Side-chain recognition between a nanobody and PilZ

The target is a protein from Myxococcia annotated as pilus assembly protein PilZ; the sequence used here may represent a single domain of it. The binding site spans several strands, their neighbouring loops and the C-terminal tail, and mixes nonpolar patches with charged side chains. The binder is a nanobody (VHH) of 121 residues.

Target sequence: MGDRRDSPRIPLALLVRYPEVGGSFEERGGDVGLGGVYFEERFEPQGAGVELRFKLPTLQEEVRCLGEILRVSDEGEGVFGVHARFEELPSETERALARFIDDNELSRS

Starting nanobody: DVQLQESGGGSVQAGGSLTLSCTASGLLSFSTPLGWYRQAPGKERELIATITGGGRTLYKDSVQGRFIITRDNTGDNTKSTVTLQMNRLKPEDTAVYYCNTLFGYDDDDTWGQGTRVTVSS

In silico complex, binder last:
């Protein structure tokens, strides 16, 4: 119950695209942790999946992966917070993400 | 192009407070995160606090509970004012403070001159 509520997160911009809509990737602000991402939208996503692209300073190549949308929070003023978990990351990517978080970790207040 | 300008630095005794301000224009999206970084003498620049367009905040452990980041996005998605209220300042908070956008696909690595904060014991 009383474990750390705020897993370490690193703020960054993400490119997102929804499989059911298609189209271009759109840049969204958010943050990343070991298990997933948070990003903000002006609408409630309709499907359960999201395509993600982001760059880490600890990895030369862009991360490209799928996320499962676990919940959408109403942040007010027409903003929705999208909470997604990574469906699968290669081990090299997971290590690069862990190093990035260790170097720059921030927490929700 | 993103334009960033910091202000509000100065000298203060340990335990004191300062408020830093940053004006940002040319932002890429409504949710573009803005952050405060600092660089102490002889150290690498470090990210210490961030805020999204929607108001979600994150803090480095060393400043959590003492620093408060806020953001005002009135009227225009391309302009914002971000404030860092620094309370209970310590000598180790001595640094040049910078604001910037966060890691993204069109980062320009463009930094302002920053604003210097000196905390004496």
């Amino acid at each position: 119950m009383g474990d750390r509520r705020d897993s370490p997160r690193i703020p960054l911009a993400l490119l997102v695209r929804y499989p059911e809509v298609g189209g271009s990737f759109e840049e969204r602000g958010g943050d990343v942790g070991l298990g997933g991402v948070y990003f903000e939208e002006r609408f409630e996503p309709q499907g359960a999946g999201v395509e993600l692209r982001f760059k880490l300073p600890t990895l030369q190549e862009e991360v490209r992966c799928l996320g499962e949308i676990l919940r959408v929070s109403d942040e007010g003023e027409g903003v929705f917070g999208v909470h997604a978990r990574f469906e699968e990351l290669p081990s090299e990517t997971e290590r690069a993400l862990a190093r990035f978080i260790d170097d720059n970790e921030l927490s929700r207040s | 192009d993103v334009q960033l300008q910091e202000s509000g630095g100065g000298s203060v005794q340990a335990g004191g407070s300062l408020t830093l301000s940053c004006t940002a224009s040319g932002l890429l999206s409504f949710s573009t995160p803005l952050g405060w970084y600092r660089q102490a003498p002889g150290k690498e620049r470090e990210l210490i606090a961030t805020i999204t367009g929607g108001g979600r905040t994150l803090y480095k452990d060393s400043v959590q509970g003492r620093f408060i980041i806020t953001r005002d996005n009135t009227g225009d998605n391309t302009k914002s004012t971000v404030t860092l209220q620094m309370n209970r300042l310590k000598p180790e908070d001595t640094a040049v403070y910078y604001c910037n956008t966060l890691f993204g696909y069109d980062d320009d690595d463009t930094w302002g001159q920053g604003t210097r904060v000196t905390v004496s014991s």

Residues are numbered sequentially along each chain, without an antibody numbering scheme. In the starting complex, the nanobody's CDR1 lies near the target's Gly29 and Glu40, CDR2 extends from Glu40 past Pro11 to the tail, and CDR3 reaches Ala13, Leu15 and Lys55. All structures and binding effects described here come from computation, and none is an experimental observation. Each variant makes one substitution in the running best, initially the starting nanobody, and is compared with it.

1. T32A, in CDR1, comes out behind in the prediction. Neither threonine nor alanine makes steady contact with the target here, although the binder's Phe103 loses its contact with the target's Leu12. Direct interactions do not explain the result; the threonine may help to shape its loop.

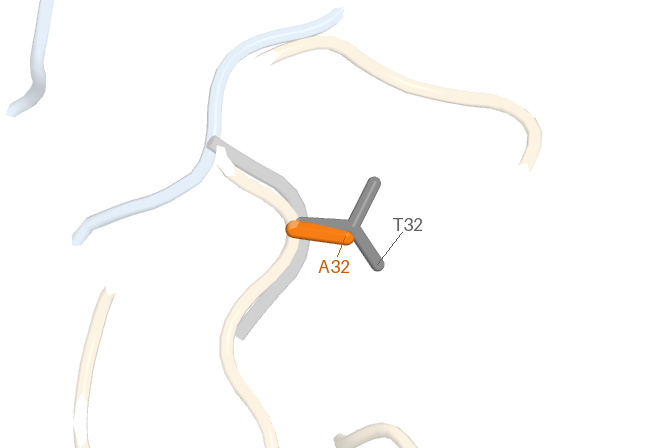
The T32A substitution, with the old side chain in gray and the new one in orange; target residues, blue in these close-ups, are too distant to be drawn here. Dashes in these pictures mark polar contacts in a single prediction; only those that persist from model to model count as bonds in the text.

2. Y105W, in CDR3, leaves predicted binding about the same. Tryptophan covers the same target residues as tyrosine (Leu15, Arg53, Phe54, Lys55 and Glu62) but gives up the hydrogen bonds to Glu62 and the Phe54 backbone. The binder's Phe103 again loses Leu12. These interactions appear dispensable, and Tyr105 stays.

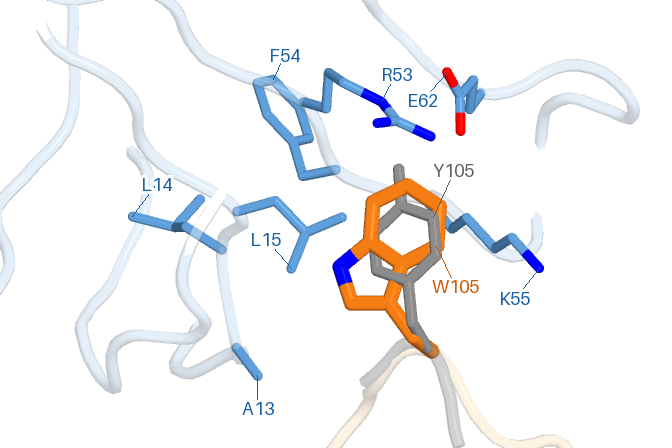
Y105W with the target's Leu15, Arg53, Phe54, Lys55 and Glu62.

3. T52G, in CDR2, is predicted to impair binding. The binder's Thr52 rests against the target's Glu40 and hydrogen-bonds to it, whereas glycine only grazes that residue. The binder's Phe103 picks up contacts with the target's Ile10 and Asn104, but these evidently do not make up for removing a hydroxyl that suits the acidic side chain.

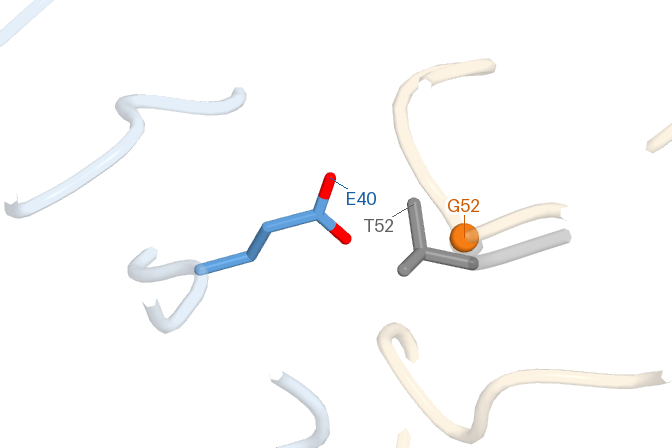
T52G beside the target's Glu40.

4. P33I, in CDR1, comes out far ahead in the prediction. Proline touches only the target's Gly29, while isoleucine keeps that contact and extends to Pro11 and Leu12. The binder's Ser31 also gains contact with the target's Arg28. The branched hydrocarbon probably fills a nonpolar space that the compact proline ring leaves open, and freeing the backbone from the ring may help too. This variant becomes the running best.

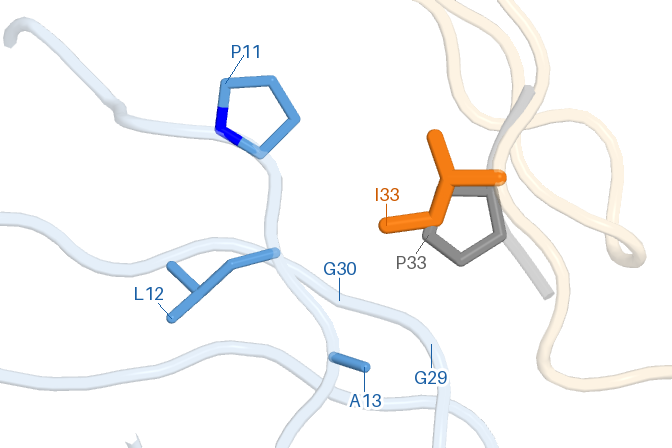
P33I with the target's Pro11, Leu12, Ala13, Gly29 and Gly30.

5. G54F, in CDR2, is predicted to impair binding severely. The binder's Gly54 hydrogen-bonds through its backbone to the target's Glu40; with phenylalanine, the complex can no longer be modelled with confidence. A backbone this close to the target may leave no room for a ring, or the loop may need a conformation that favors glycine.

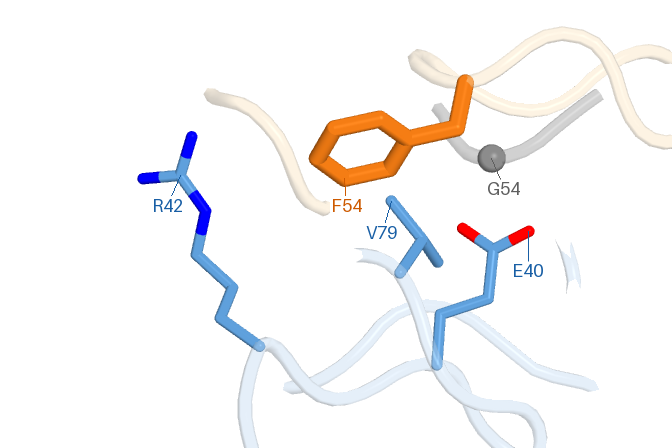
G54F with the target's Glu40, Arg42 and Val79.

6. L58F, in CDR2, falls far behind in the prediction. The binder's Leu58 touches the target's Arg9, Pro11 and Asp31 as well as Leu106, Ser107 and Arg108 in the tail. Phenylalanine keeps the first group but loses the tail, and the hydrogen bond from the binder's Gln64 to the target's Arg108 backbone also disappears. The flat ring seems unable to fit both surfaces at once.

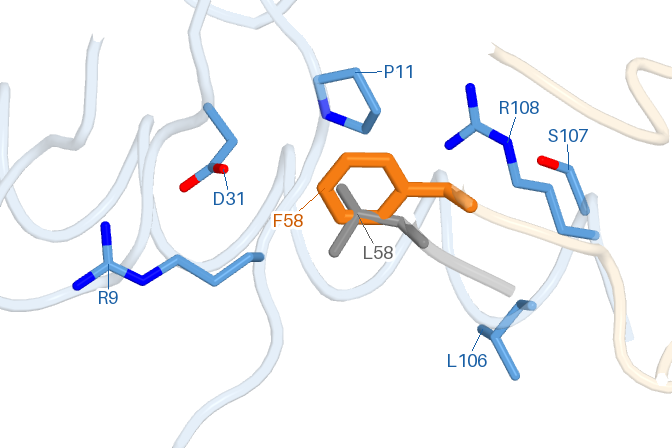
L58F among the target's Arg9, Pro11, Asp31 and Leu106 to Arg108.

7. T50N, in CDR2, is predicted to weaken binding greatly. Asparagine touches the target's Pro11 just as threonine does, but the neighbours shift: the binder's Leu58 loses contact with Pro11 and its Leu47 gains it. The longer, more polar amide may disturb the fit around the proline ring, although the contacts alone hardly account for so large a loss.

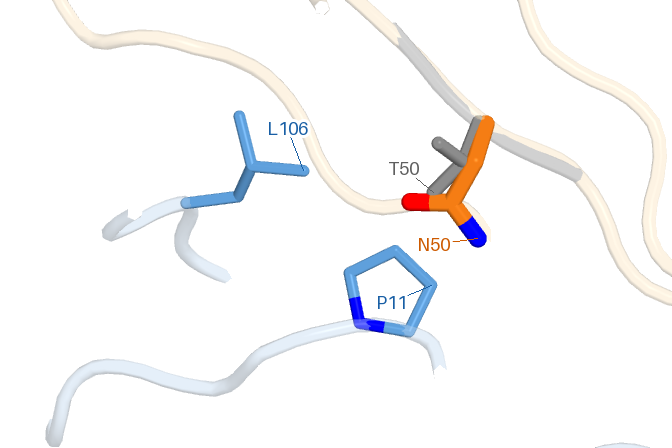
T50N near the target's Pro11 and Leu106.

8. T50V also comes out far behind in the prediction. The threonine's contact with the target's Pro11 gives way to a complex with no reliable placement of the binder. Valine is nearly the same shape as threonine, so the hydroxyl probably matters, perhaps within the nanobody, since it shows no hydrogen bond to the target. Taken with the asparagine result, this suggests that both shape and hydroxyl are needed.

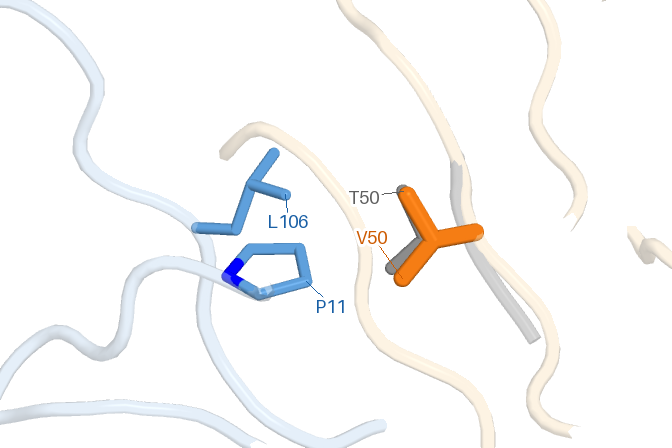
T50V with the target's Pro11 and Leu106.

9. L58S is predicted to impair binding sharply. Leucine spans the target's Pro11 region and tail, whereas the serine variant yields no trustworthy model of the complex. A small polar side chain presumably cannot supply the nonpolar bulk that links these surfaces.

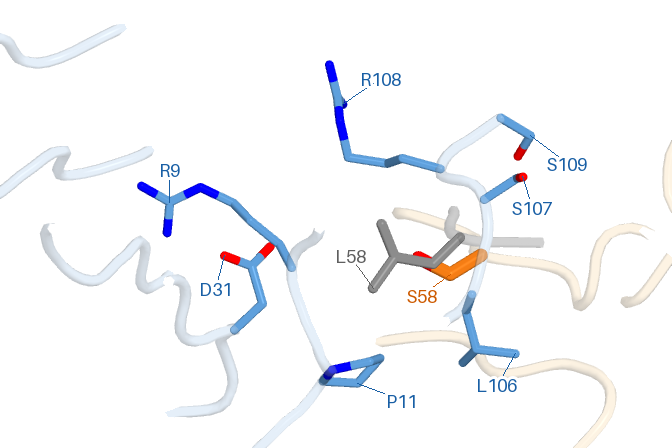
L58S with the target's Arg9, Pro11, Asp31 and Leu106 to Ser109.

10. With R56T, in CDR2, the variant comes out behind in the prediction. The binder's Arg56 forms a salt bridge with the target's Asp31 and lies against Tyr38 and Arg108, despite the nearby positive charges of Arg9 and Arg108. Threonine keeps Tyr38 and adds a hydrogen bond to Glu40, but the salt bridge and Arg108 contact go, as does the bond from the binder's Gln64 to the tail. Relief from like charges apparently does not repay these losses.

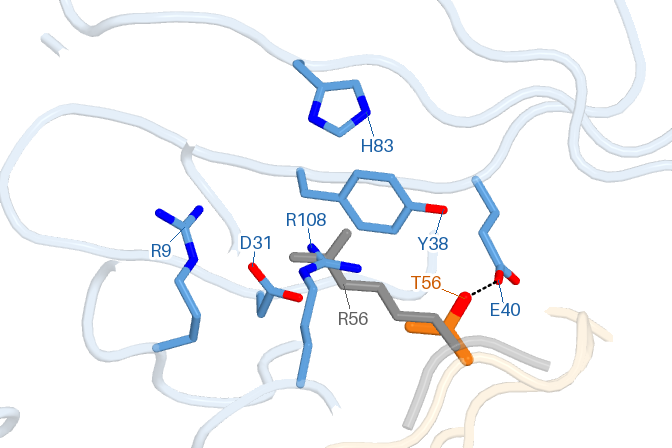
R56T among the target's Arg9, Asp31, Tyr38, Glu40 and Arg108.

11. R56N is likewise predicted to impair binding. Asparagine retains the contact with the target's Tyr38 and hydrogen-bonds to Arg108, but the short, neutral amide makes no salt bridge to Asp31. That missing ion pair is shared with the threonine variant and is a likely cause.

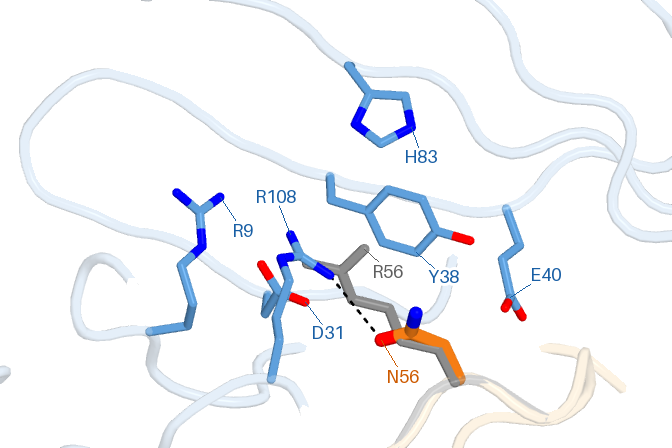
R56N with the target's Arg9, Asp31, Tyr38 and Arg108.

12. S31N, in CDR1, makes no appreciable difference to predicted binding. Both residues touch the target's Glu27 and Arg28, and asparagine adds a hydrogen bond to the Glu27 backbone. Such a bond may do little more than replace one to water. The running best keeps Ser31.

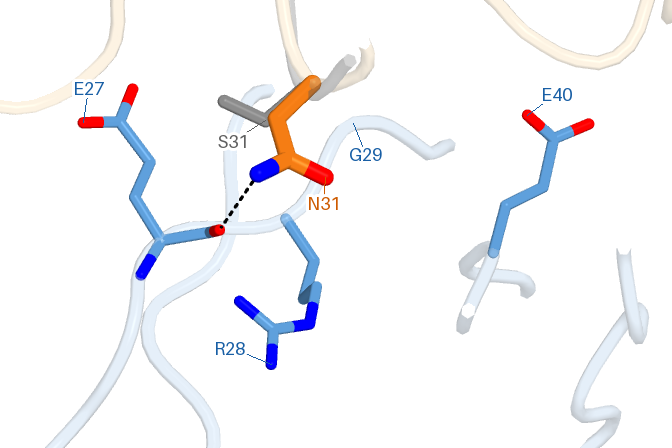
S31N beside the target's Glu27, Arg28 and Gly29.

13. L58V comes out far behind in the prediction. Valine holds on to the target's Pro11 and Leu106 but no longer reaches Arg9, Asp31, Ser107 or Arg108. The binder's Arg56 loses its contact with Arg108 too, while its Asp61 gains one with Ser107. Since larger, shorter and polar replacements all fare badly, the position seems to need leucine's length and shape as well as its hydrophobicity.

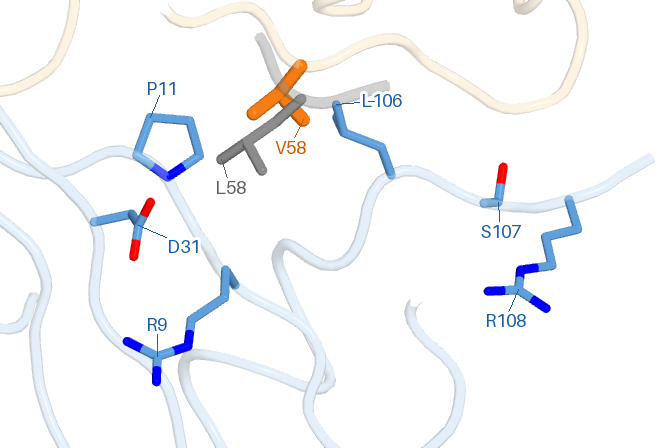
L58V among the target's Arg9, Pro11, Asp31 and Leu106 to Arg108.

14. R56K is predicted to impair binding heavily. Lysine preserves the charge, yet of arginine's partners it keeps only the target's Tyr38, forming no salt bridge to Asp31. The binder's Leu58 also loses Asp31, and its Gln64 loses the bond to the target's Arg108 backbone. Arginine's reach and broad guanidinium group thus appear to matter more than charge alone. An unpaired charge near the target's arginines could explain why lysine costs more than the neutral replacements.

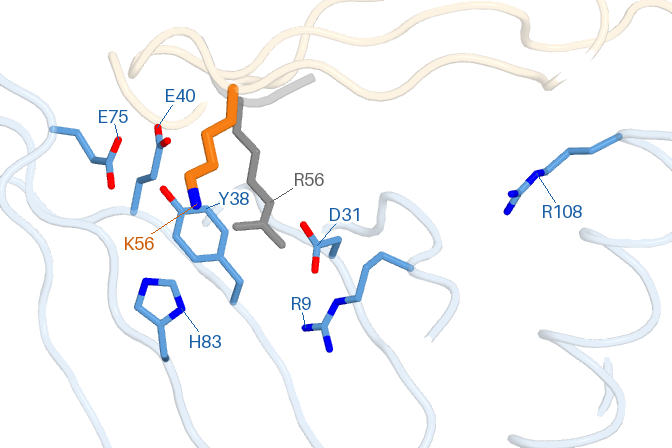
R56K with the target's Arg9, Asp31, Tyr38, Glu40 and Arg108.

15. Y105D comes out about level in the prediction. In the running best, the binder's Tyr105 touches the target's Leu15, Lys55 and Glu62 and hydrogen-bonds to Glu62; aspartate makes no lasting contact at all. Together with the tryptophan result, this suggests that the position contributes little net binding, however extensive its contacts look. Tyrosine is retained.

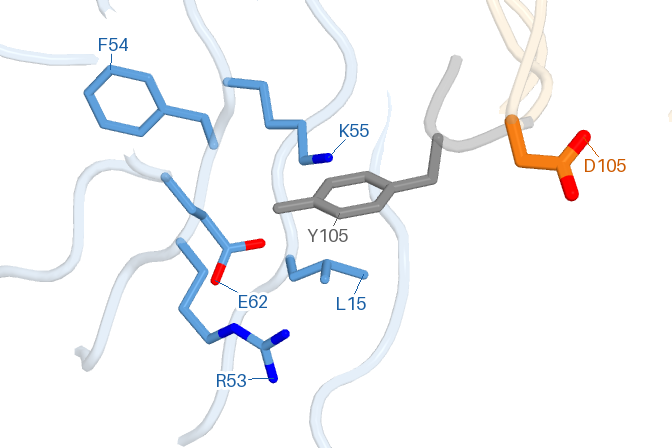
Y105D with the target's Leu15, Phe54, Lys55 and Glu62.

16. G54L falls far behind in the prediction. In place of the complex in which glycine's backbone bonds to the target's Glu40, the modelling finds no dependable arrangement. An aliphatic side chain is tolerated no better than an aromatic one, consistent with a lack of space or a need for glycine's backbone freedom.

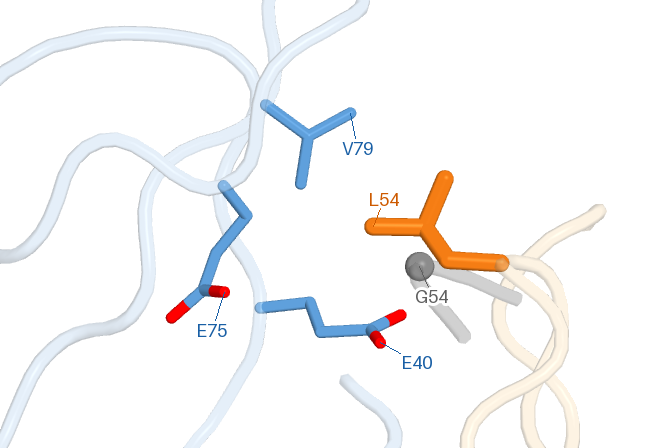
G54L near the target's Glu40, Glu75 and Val79.

17. F30W, in CDR1, leaves predicted binding essentially unchanged. Both rings lie against the target's Glu40, Glu41 and Arg42, and tryptophan exchanges Val79 for Arg28. The binder's Ile33 meanwhile trades the target's Pro11 for Gly30. This surface appears to accept either aromatic residue, and Phe30 remains.

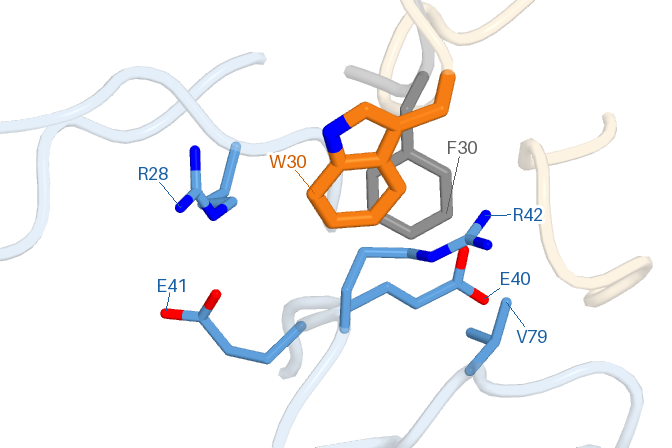
F30W with the target's Arg28, Glu40, Glu41, Arg42 and Val79.

18. G104S, in CDR3, has no clear effect on predicted binding. Glycine and serine both make only glancing contact with the target's Ala13 and Glu27, though the binder's Ile33 gains contact with Gly30. There seems to be room for a small side chain but little for it to do, and the glycine is kept.

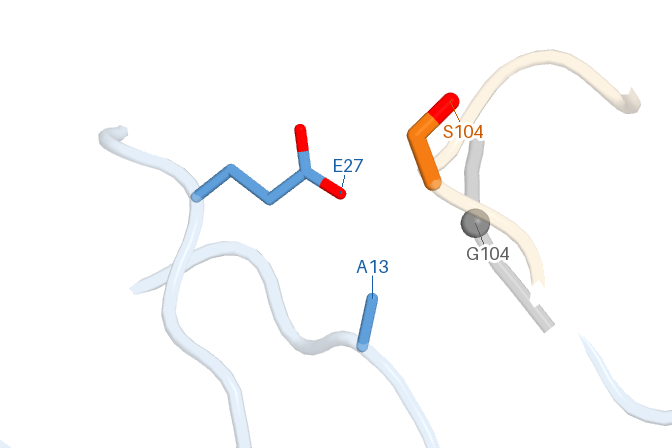
G104S near the target's Ala13 and Glu27.

19. L102I, in CDR3, is predicted to improve binding. Both isomers touch the target's Pro11, so the visible differences lie elsewhere: the binder's framework Leu47 gains contact with Pro11, and its Ile33 with Gly30. The latter also appears in variants with unchanged predicted binding, so it is unlikely to suffice. Moving the branch closer to the backbone may tighten the nonpolar cluster around Pro11. This variant becomes the running best.

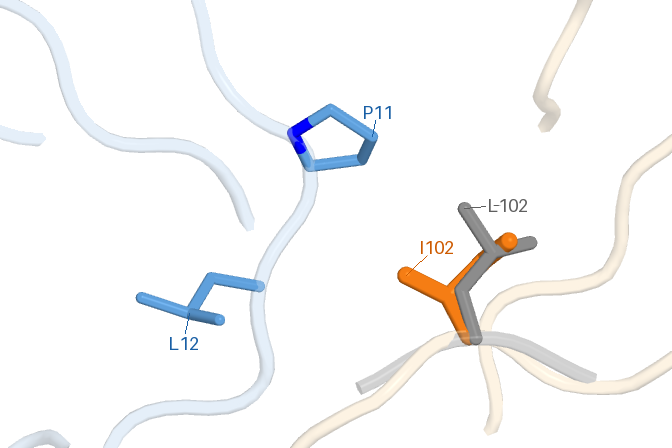
L102I beside the target's Pro11 and Leu12.

The best design overall carries P33I and L102I. It comes out far ahead of the starting nanobody in the prediction, and its interface is modelled with confidence.

Final nanobody: DVQLQESGGGSVQAGGSLTLSCTASGLLSFSTILGWYRQAPGKERELIATITGGGRTLYKDSVQGRFIITRDNTGDNTKSTVTLQMNRLKPEDTAVYYCNTIFGYDDDDTWGQGTRVTVSS

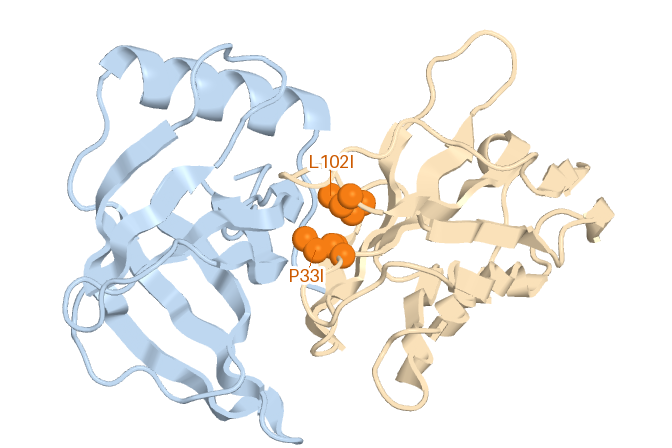
The whole final complex, with the target in pale blue, the binder in pale orange and the side chains changed by P33I and L102I as orange spheres.

The predictions favor a closely fitted, largely aliphatic cluster around the target's Pro11. On the binder, this means isoleucine at positions 33 and 102, leucine at 58 to bridge to the target's tail, and threonine at 50, with framework Leu47 alongside. Shape appears decisive, since even the conservative valine substitutions at 50 and 58 bring large predicted losses.

Around this cluster, the predictions favor specific polar partners from the binder: Arg56 for the target's Asp31, and the Thr52 hydroxyl and Gly54 backbone for its Glu40. They argue against bulky side chains at 54, against lysine or short polar residues at 56, and against trimming Thr52 to glycine or Thr32 to alanine. Binder positions 30, 31, 104 and 105 accept the replacements tried without predicted gain or loss, so what this target appears to reward most is a precise fit at Pro11 with the Asp31 and Glu40 interactions intact.